Target, the 8-oxo-dGTP diphosphatase of Candidatus Roizmanbacteria: MYEQYLIVYCLAAFIIDSKNRILIVKKSSSEQIDAGMWVVPGGKVHQDEHVVDALKREVKEEVGLSVVSFQWIGEDVFKNSGKYFHGAHFMCKVKSSKKIVLENKLEDFRWITKNEVDGFQIPKGIKRDILNVFKNYRLQ

Starting nanobody: QVQLQESGGGLVQAGGSLRLSCAVSGISFSGSSMYWYRQAPGKQRELVAIITKKGSIDYADSAKGRFTISRDNTKNTVYLQMDNLKPEDTAVYYCNALYNTLEYWGQGTQVTVSS

In silico complex, binder last:
């Protein structure tokens, strides 16, 4: 007899622009996870969807940008509402960062430098990975 | 022409209060998210407080409990009420607006807190 677990597969996109800034977005206070906090673009991987396709889809849907390159940089695991969430974290570059079109669940956005990170209310795991991207991927 | 004009800075004793104002013209104020930043001598510019175009408010840890950001869309003005001021709050305070993906900065106003 096999044991079964309910796992929600999701992703986060750490998008770097040509000025070595990372895109953060402010979630609505009505959201279930990280309500009102500054996070990076991301969402659920759908059934029958490859994670890279989900990455490109979520970035386009949430902020209107087109991913042209990506690298896996880690993961986060958490429990919410009786479900286990496994989030793949990707560092990304986009074709153009010029026009942001926010999905209606997102209240605002900002391109931030390393020195600005500590001023924003960002979940601990996402903040760690933002700082790691600045430390290890700045010149790439 | 877009203009962000800060006022209300000055010299104050530790424990005192100041209210900064930033009047905005040349863009839709109600469509702008407004920020206060500060820069102390020899340090990098740092975020202090945020009030988004939808009215949501955030504070940097250094400002929580002491500073209050607010906006008046009828006067196209954002405010920063700073209470219980400390010498480490000494800095140039800058108003910043994000409108339609573009950032606009004010000239800054000096705040000096004496011990």

The site centers on the target strand running through Glu107, Asp108, Phe109 and Arg110, which meets all three CDRs and part of the framework. Beside it, target Lys26, Trp38 and Phe120 face CDR2. Structures and outcomes here all come from computation, and no affinity has been measured. Numbering is sequential along each chain, and residues not marked as the target's belong to the nanobody. Each mutant is built on and compared with the working design, the best so far.

Ile50Val + Asn96Tyr comes out far behind the starting nanobody in the prediction. Ile50 in CDR2 rests against target Trp38 and Phe120, and Asn96 in CDR3 hydrogen-bonds to target Arg110. The mutant cannot be placed reliably, so its contacts are unknown. Valine may underfill the aromatic patch, or tyrosine may crowd the arginine.

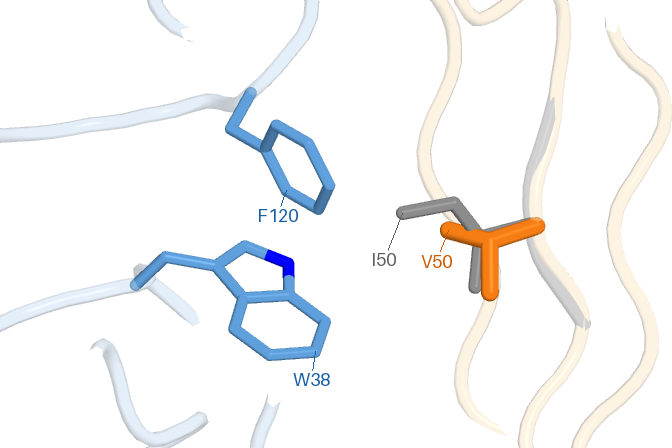
Ile50Val laid onto the working design's pose, with the old side chain gray, the new one orange, and target Trp38 and Phe120 blue. Dashes in these pictures mark polar contacts in a single prediction; some don't hold up in repeat predictions, and the text doesn't count them.

With Asp58Ile, predicted binding is much weaker. This CDR2 aspartate forms a salt bridge with target Lys26 and a hydrogen bond with target Trp38. An isoleucine side chain can make neither, which probably explains why no dependable complex emerges.

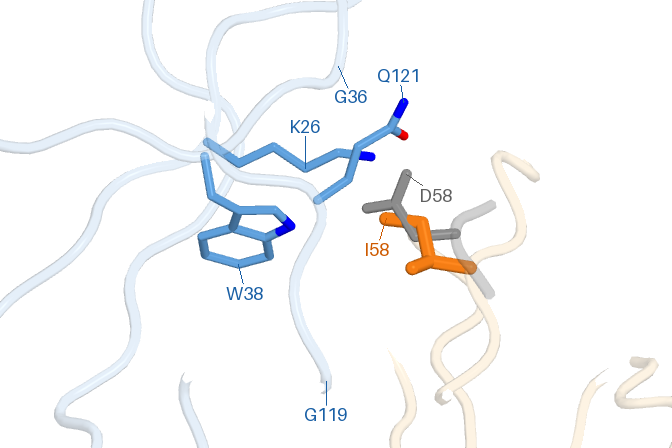
Asp58Ile with target Lys26, Trp38 and Gln121.

Tyr35His + Lys54Phe falls far behind in the prediction. Tyr35 in CDR1 hydrogen-bonds to target Asp108 and lies against target Arg110, while Lys54 in CDR2 only grazes target Asn104, Leu106 and Glu107. Histidine may be too short to do the tyrosine's job, but the mutant's placement is uncertain and either change could be responsible.

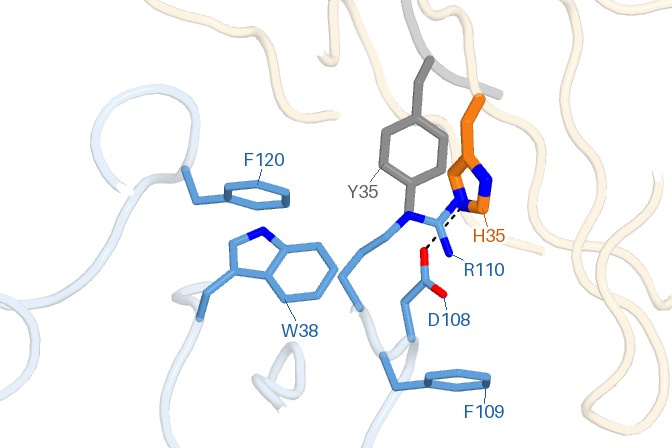
Tyr35His with target Trp38, Asp108 and Arg110.

Tyr35Gln + Glu103Val greatly weakens predicted binding. It removes the ring lying against target Arg110 along with the CDR3 carboxylate that pairs with that arginine. No trustworthy structure results, so a lost hold on the arginine is only an inference.

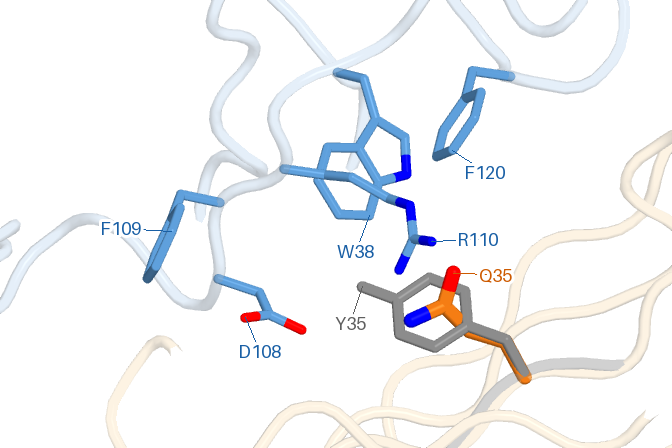
Tyr35Gln overlaid on the working design's pose, near target Asp108, Phe109 and Arg110.

The prediction puts Ser56Asp + Asn96Ser far behind. Ser56 in CDR2 hydrogen-bonds to target Glu107, which would be expected to repel an aspartate. Serine at 96 may also fall short of target Arg110, which the asparagine reaches. Without a credible model of the complex, both explanations stay open.

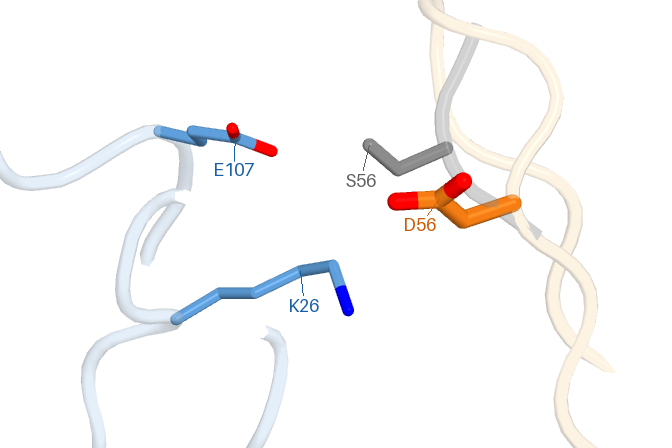
Ser56Asp with target Lys26 and Glu107.

For Tyr35Arg + Ile50Tyr, predicted binding drops sharply, and the nanobody finds no clear position on the target. Arginine would put a positive charge where Tyr35 meets target Arg110. Tyrosine may be too bulky for the space Ile50 fills against target Trp38 and Phe120.

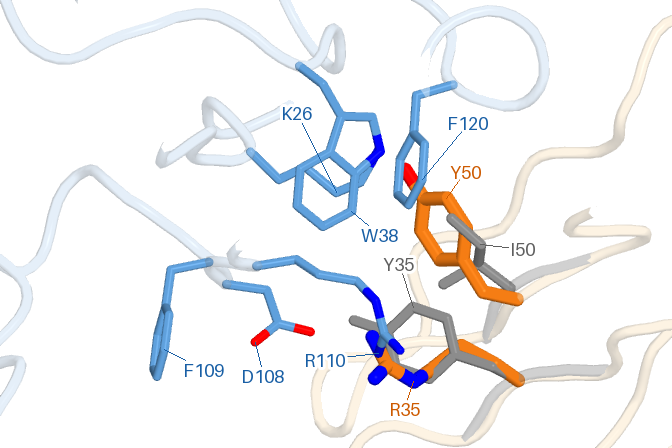
Tyr35Arg + Ile50Tyr laid onto the working design's pose, with target Trp38, Asp108, Arg110 and Phe120.

Thr101Asn + Glu103Asp comes out far ahead in the prediction and becomes the working design. In CDR3, Thr101 touches target Phe109. Asn101 keeps that contact, extends to target Lys99 and Ile100, and hydrogen-bonds to the latter's backbone. Asp103 preserves the salt bridge with target Arg110 on a shorter side chain, and framework Arg45 gains one with target Glu116. An amide is well suited to an exposed loop backbone, though the gain belongs to the two changes together.

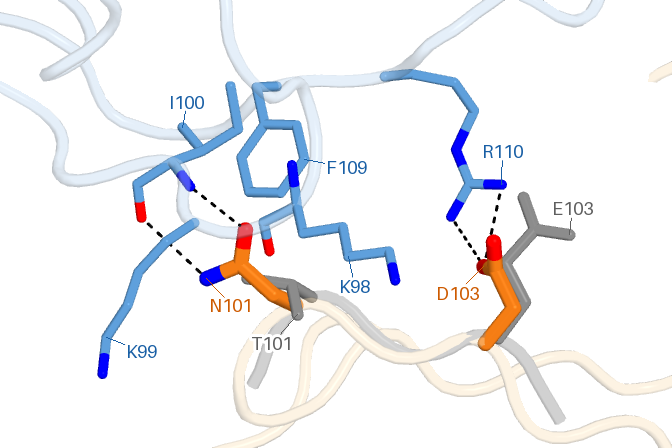
Thr101Asn + Glu103Asp with target Lys99, Ile100, Phe109 and Arg110.

Ser33Lys makes predicted binding much weaker than that of the new working design. Ser33 in CDR1 hydrogen-bonds to target Asp108. Lysine looks like a natural partner for that acid, yet the mutant has no convincing bound arrangement. The position probably lacks room for a long side chain, however suitable its charge.

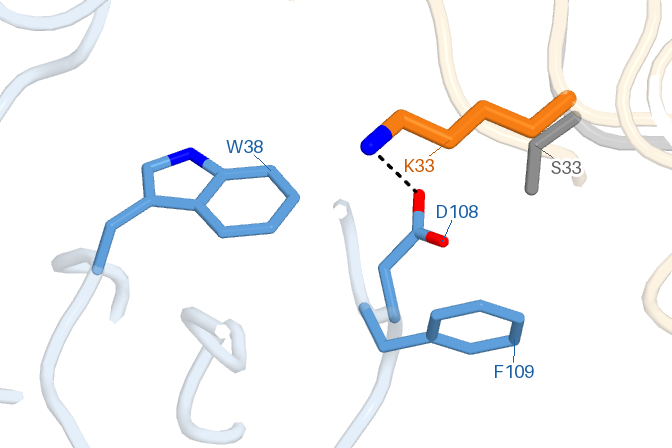
Ser33Lys with target Trp38, Asp108 and Phe109.

Ser56Asp + Asn96Arg trails by a wide margin in the prediction. The original residues hydrogen-bond to target Glu107 and Arg110 respectively, and each replacement carries the same charge as its would-be partner. Repulsion is plausible at both, although the modelled complex is too uncertain to show it.

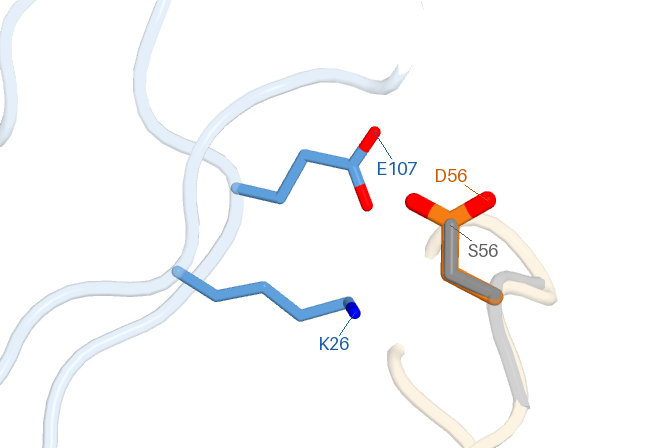
Ser56Asp superimposed on the working design's pose, beside target Lys26 and Glu107.

Predicted binding is much weaker with Tyr35Ser. Serine hydrogen-bonds to target Arg110, but gives up the tyrosine's packing there and its bond to target Asp108. Asn96 and Asp103 also lose their links to the arginine, and new contacts from Leu98 to target Arg110 and from Asn101 to target Lys98 do not compensate. This lone change suggests that the ring holds the arginine where its other partners can reach it.

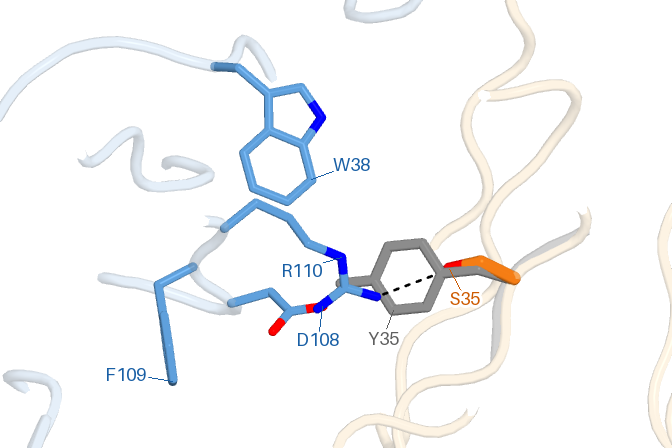
Tyr35Ser with target Trp38, Asp108, Phe109 and Arg110.

Asp103Tyr comes out behind in the prediction. Tyrosine leans on target Arg110 and hydrogen-bonds to the backbone of target Trp111, at the cost of the aspartate's salt bridge to the arginine. Target Glu116 meanwhile trades its salt bridge with Arg45 for a hydrogen bond with framework Tyr37. Charge pairing appears to be worth more here than the added packing.

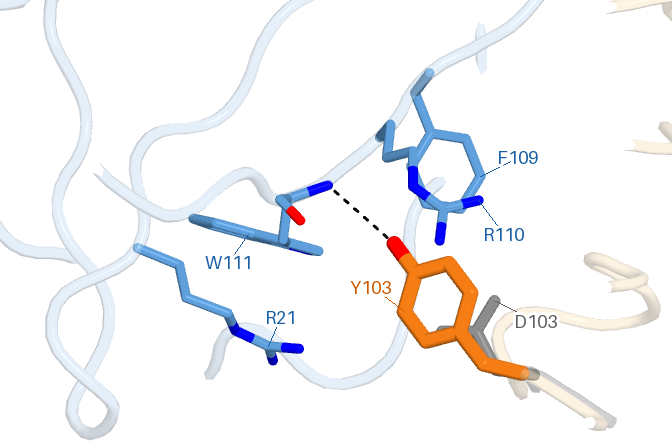
Asp103Tyr with target Phe109, Arg110 and Trp111.

Thr52Tyr + Ser56Asn brings a large loss in predicted binding. Thr52 in CDR2 sits against target Lys26 and Asp108, whereas tyrosine contacts target Lys26 and Trp38, hydrogen-bonding to the latter. Asn56 only brushes target Lys26 and Glu107, losing the serine's hydrogen bond. Framework Gln44 gains a bond to target Asn115, but Ile50 parts from target Trp38, Lys54 from target Glu107, and Arg45 from target Glu116. The larger side chains may displace their neighbors.

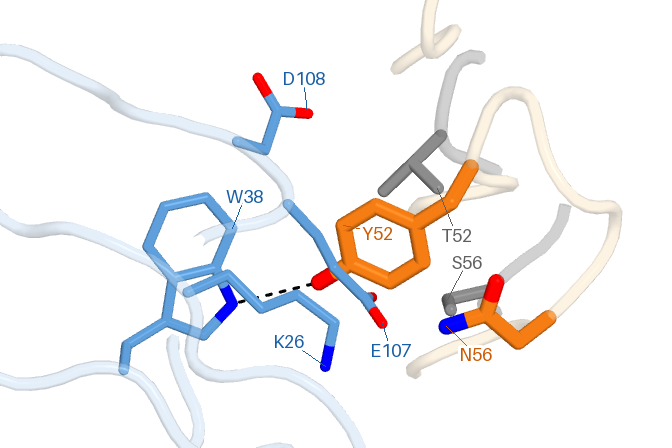
Thr52Tyr + Ser56Asn with target Lys26, Trp38, Glu107 and Asp108.

With Ser28Thr + Asn100Asp, predicted binding is stronger, and both changes are carried forward. Position 28 in CDR1 has no lasting contact with the target before or after. Asn100 in CDR3 has none either, but Asp100 forms a salt bridge with target Lys99, and Gln44 picks up a hydrogen bond to target Asn115. The new charge pair is the likelier cause, though neither change is tested alone.

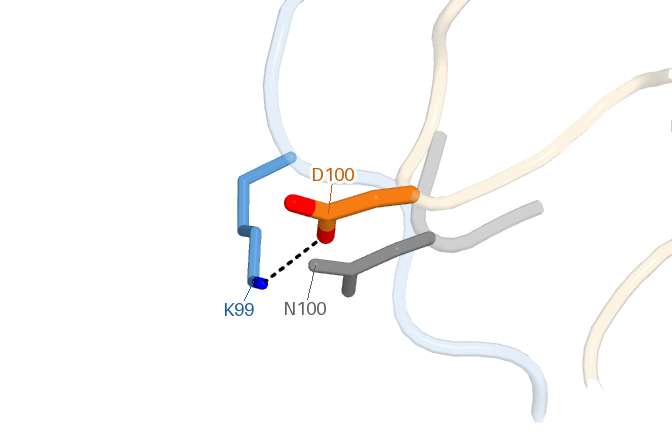
Asn100Asp with target Lys99.

Tyr35Glu + Asn101Ile lands far behind in the prediction, with no reliable placement. Glutamate would remove the ring from target Arg110 and bring a negative charge toward target Asp108. Isoleucine might still touch target Phe109, but its side chain cannot reproduce the bond from Asn101 to the backbone of target Ile100.

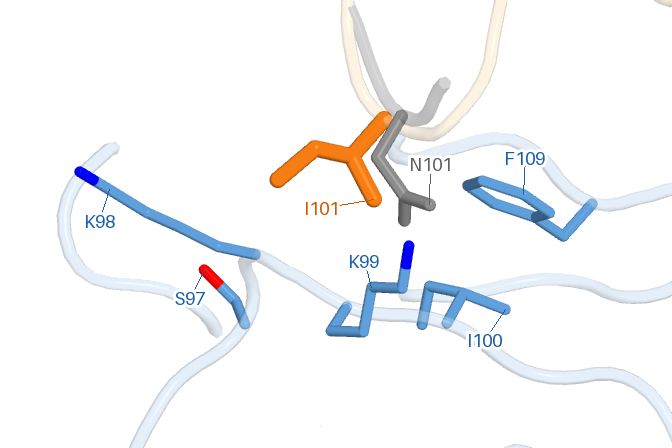
Asn101Ile laid onto the working design's pose, with target Lys99, Ile100 and Phe109.

Leu98His strengthens predicted binding and joins the working design. Leucine at this CDR3 position simply rests on target Phe109. Histidine keeps that packing while adding hydrogen bonds to target Asp108 and the backbone of target Phe109. Thr52 also exchanges its contact with target Asp108 for a hydrogen bond to target Glu107. A polar ring seems to suit a spot where aromatic surface and hydrogen-bonding groups lie side by side.

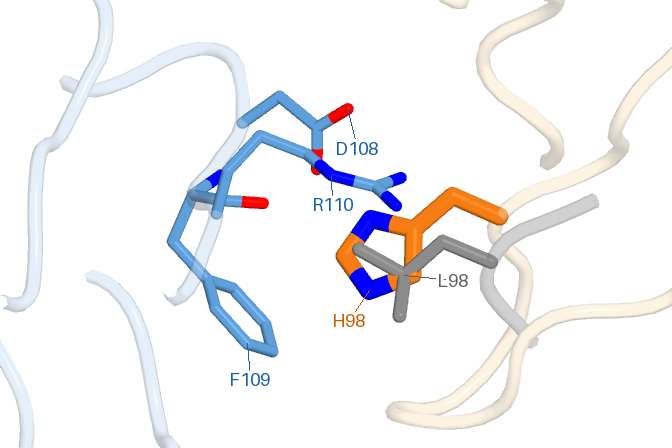
Leu98His with target Asp108, Phe109 and Arg110.

Ser56Gly + Asp58Asn comes out about level in the prediction, so the working design is unchanged. Glycine bonds to target Glu107 through its backbone. Asn58 replaces the salt bridge to target Lys26 with a hydrogen bond, keeps the bond to target Trp38, and adds bonds to target Gln121 and the backbone of target Gly36. Ser33 and Thr52 gain packing on the central strand, while Tyr59 loses its backbone bond to target Gln121. Gains and losses seem to cancel, suggesting that position 58 needs hydrogen bonding more than charge.

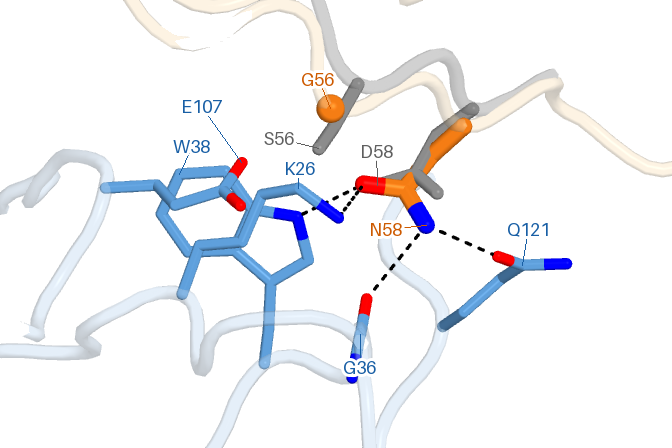
Ser56Gly + Asp58Asn with target Lys26, Gly36, Trp38, Glu107 and Gln121.

The best design overall is Ser28Thr + Leu98His + Asn100Asp + Thr101Asn + Glu103Asp. Its interface is modelled with confidence, and its predicted binding is much stronger than the starting nanobody's.

Final sequence: QVQLQESGGGLVQAGGSLRLSCAVSGITFSGSSMYWYRQAPGKQRELVAIITKKGSIDYADSAKGRFTISRDNTKNTVYLQMDNLKPEDTAVYYCNAHYDNLDYWGQGTQVTVSS

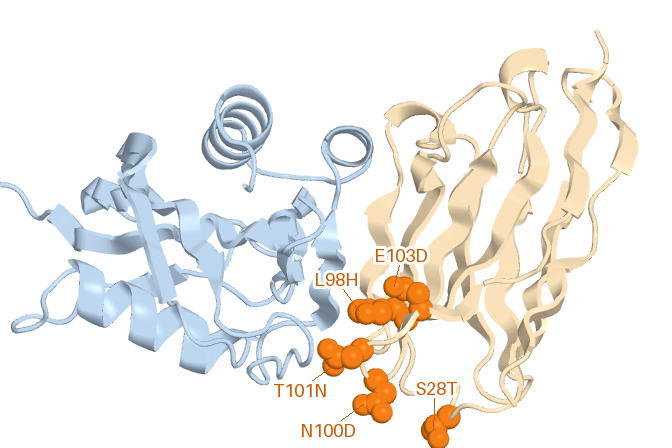
The whole final complex, with the target pale blue, the nanobody pale orange, and side chains that differ from the start as orange spheres.

The predictions favor a binder that grips the target strand from Glu107 to Arg110 with closely fitting polar side chains. A small Ser33, an aromatic Tyr35 and the polar ring of His98 share target Asp108, while Tyr35 and an acid at 103 hold target Arg110. Asn101, tested together with Asp103, reaches the neighboring loop backbone. An acid at 100 may help, although its salt bridge to target Lys99 is not among the final model's contacts. Leu47 and Ile50 supply hydrophobic cover around target Phe120, and the favored CDR2 has compact residues at 52 and 56 and an acid or amide at 58.

The clearest things to avoid, each seen as a single change, are lysine at 33, serine in place of the ring at 35, hydrophobic isoleucine at 58, and tyrosine in place of the acid at 103. Paired changes also argue, less firmly, against resizing Ile50, replacing Asn96, enlarging 52 and 56, and putting like charges opposite target Glu107, Asp108 or Arg110.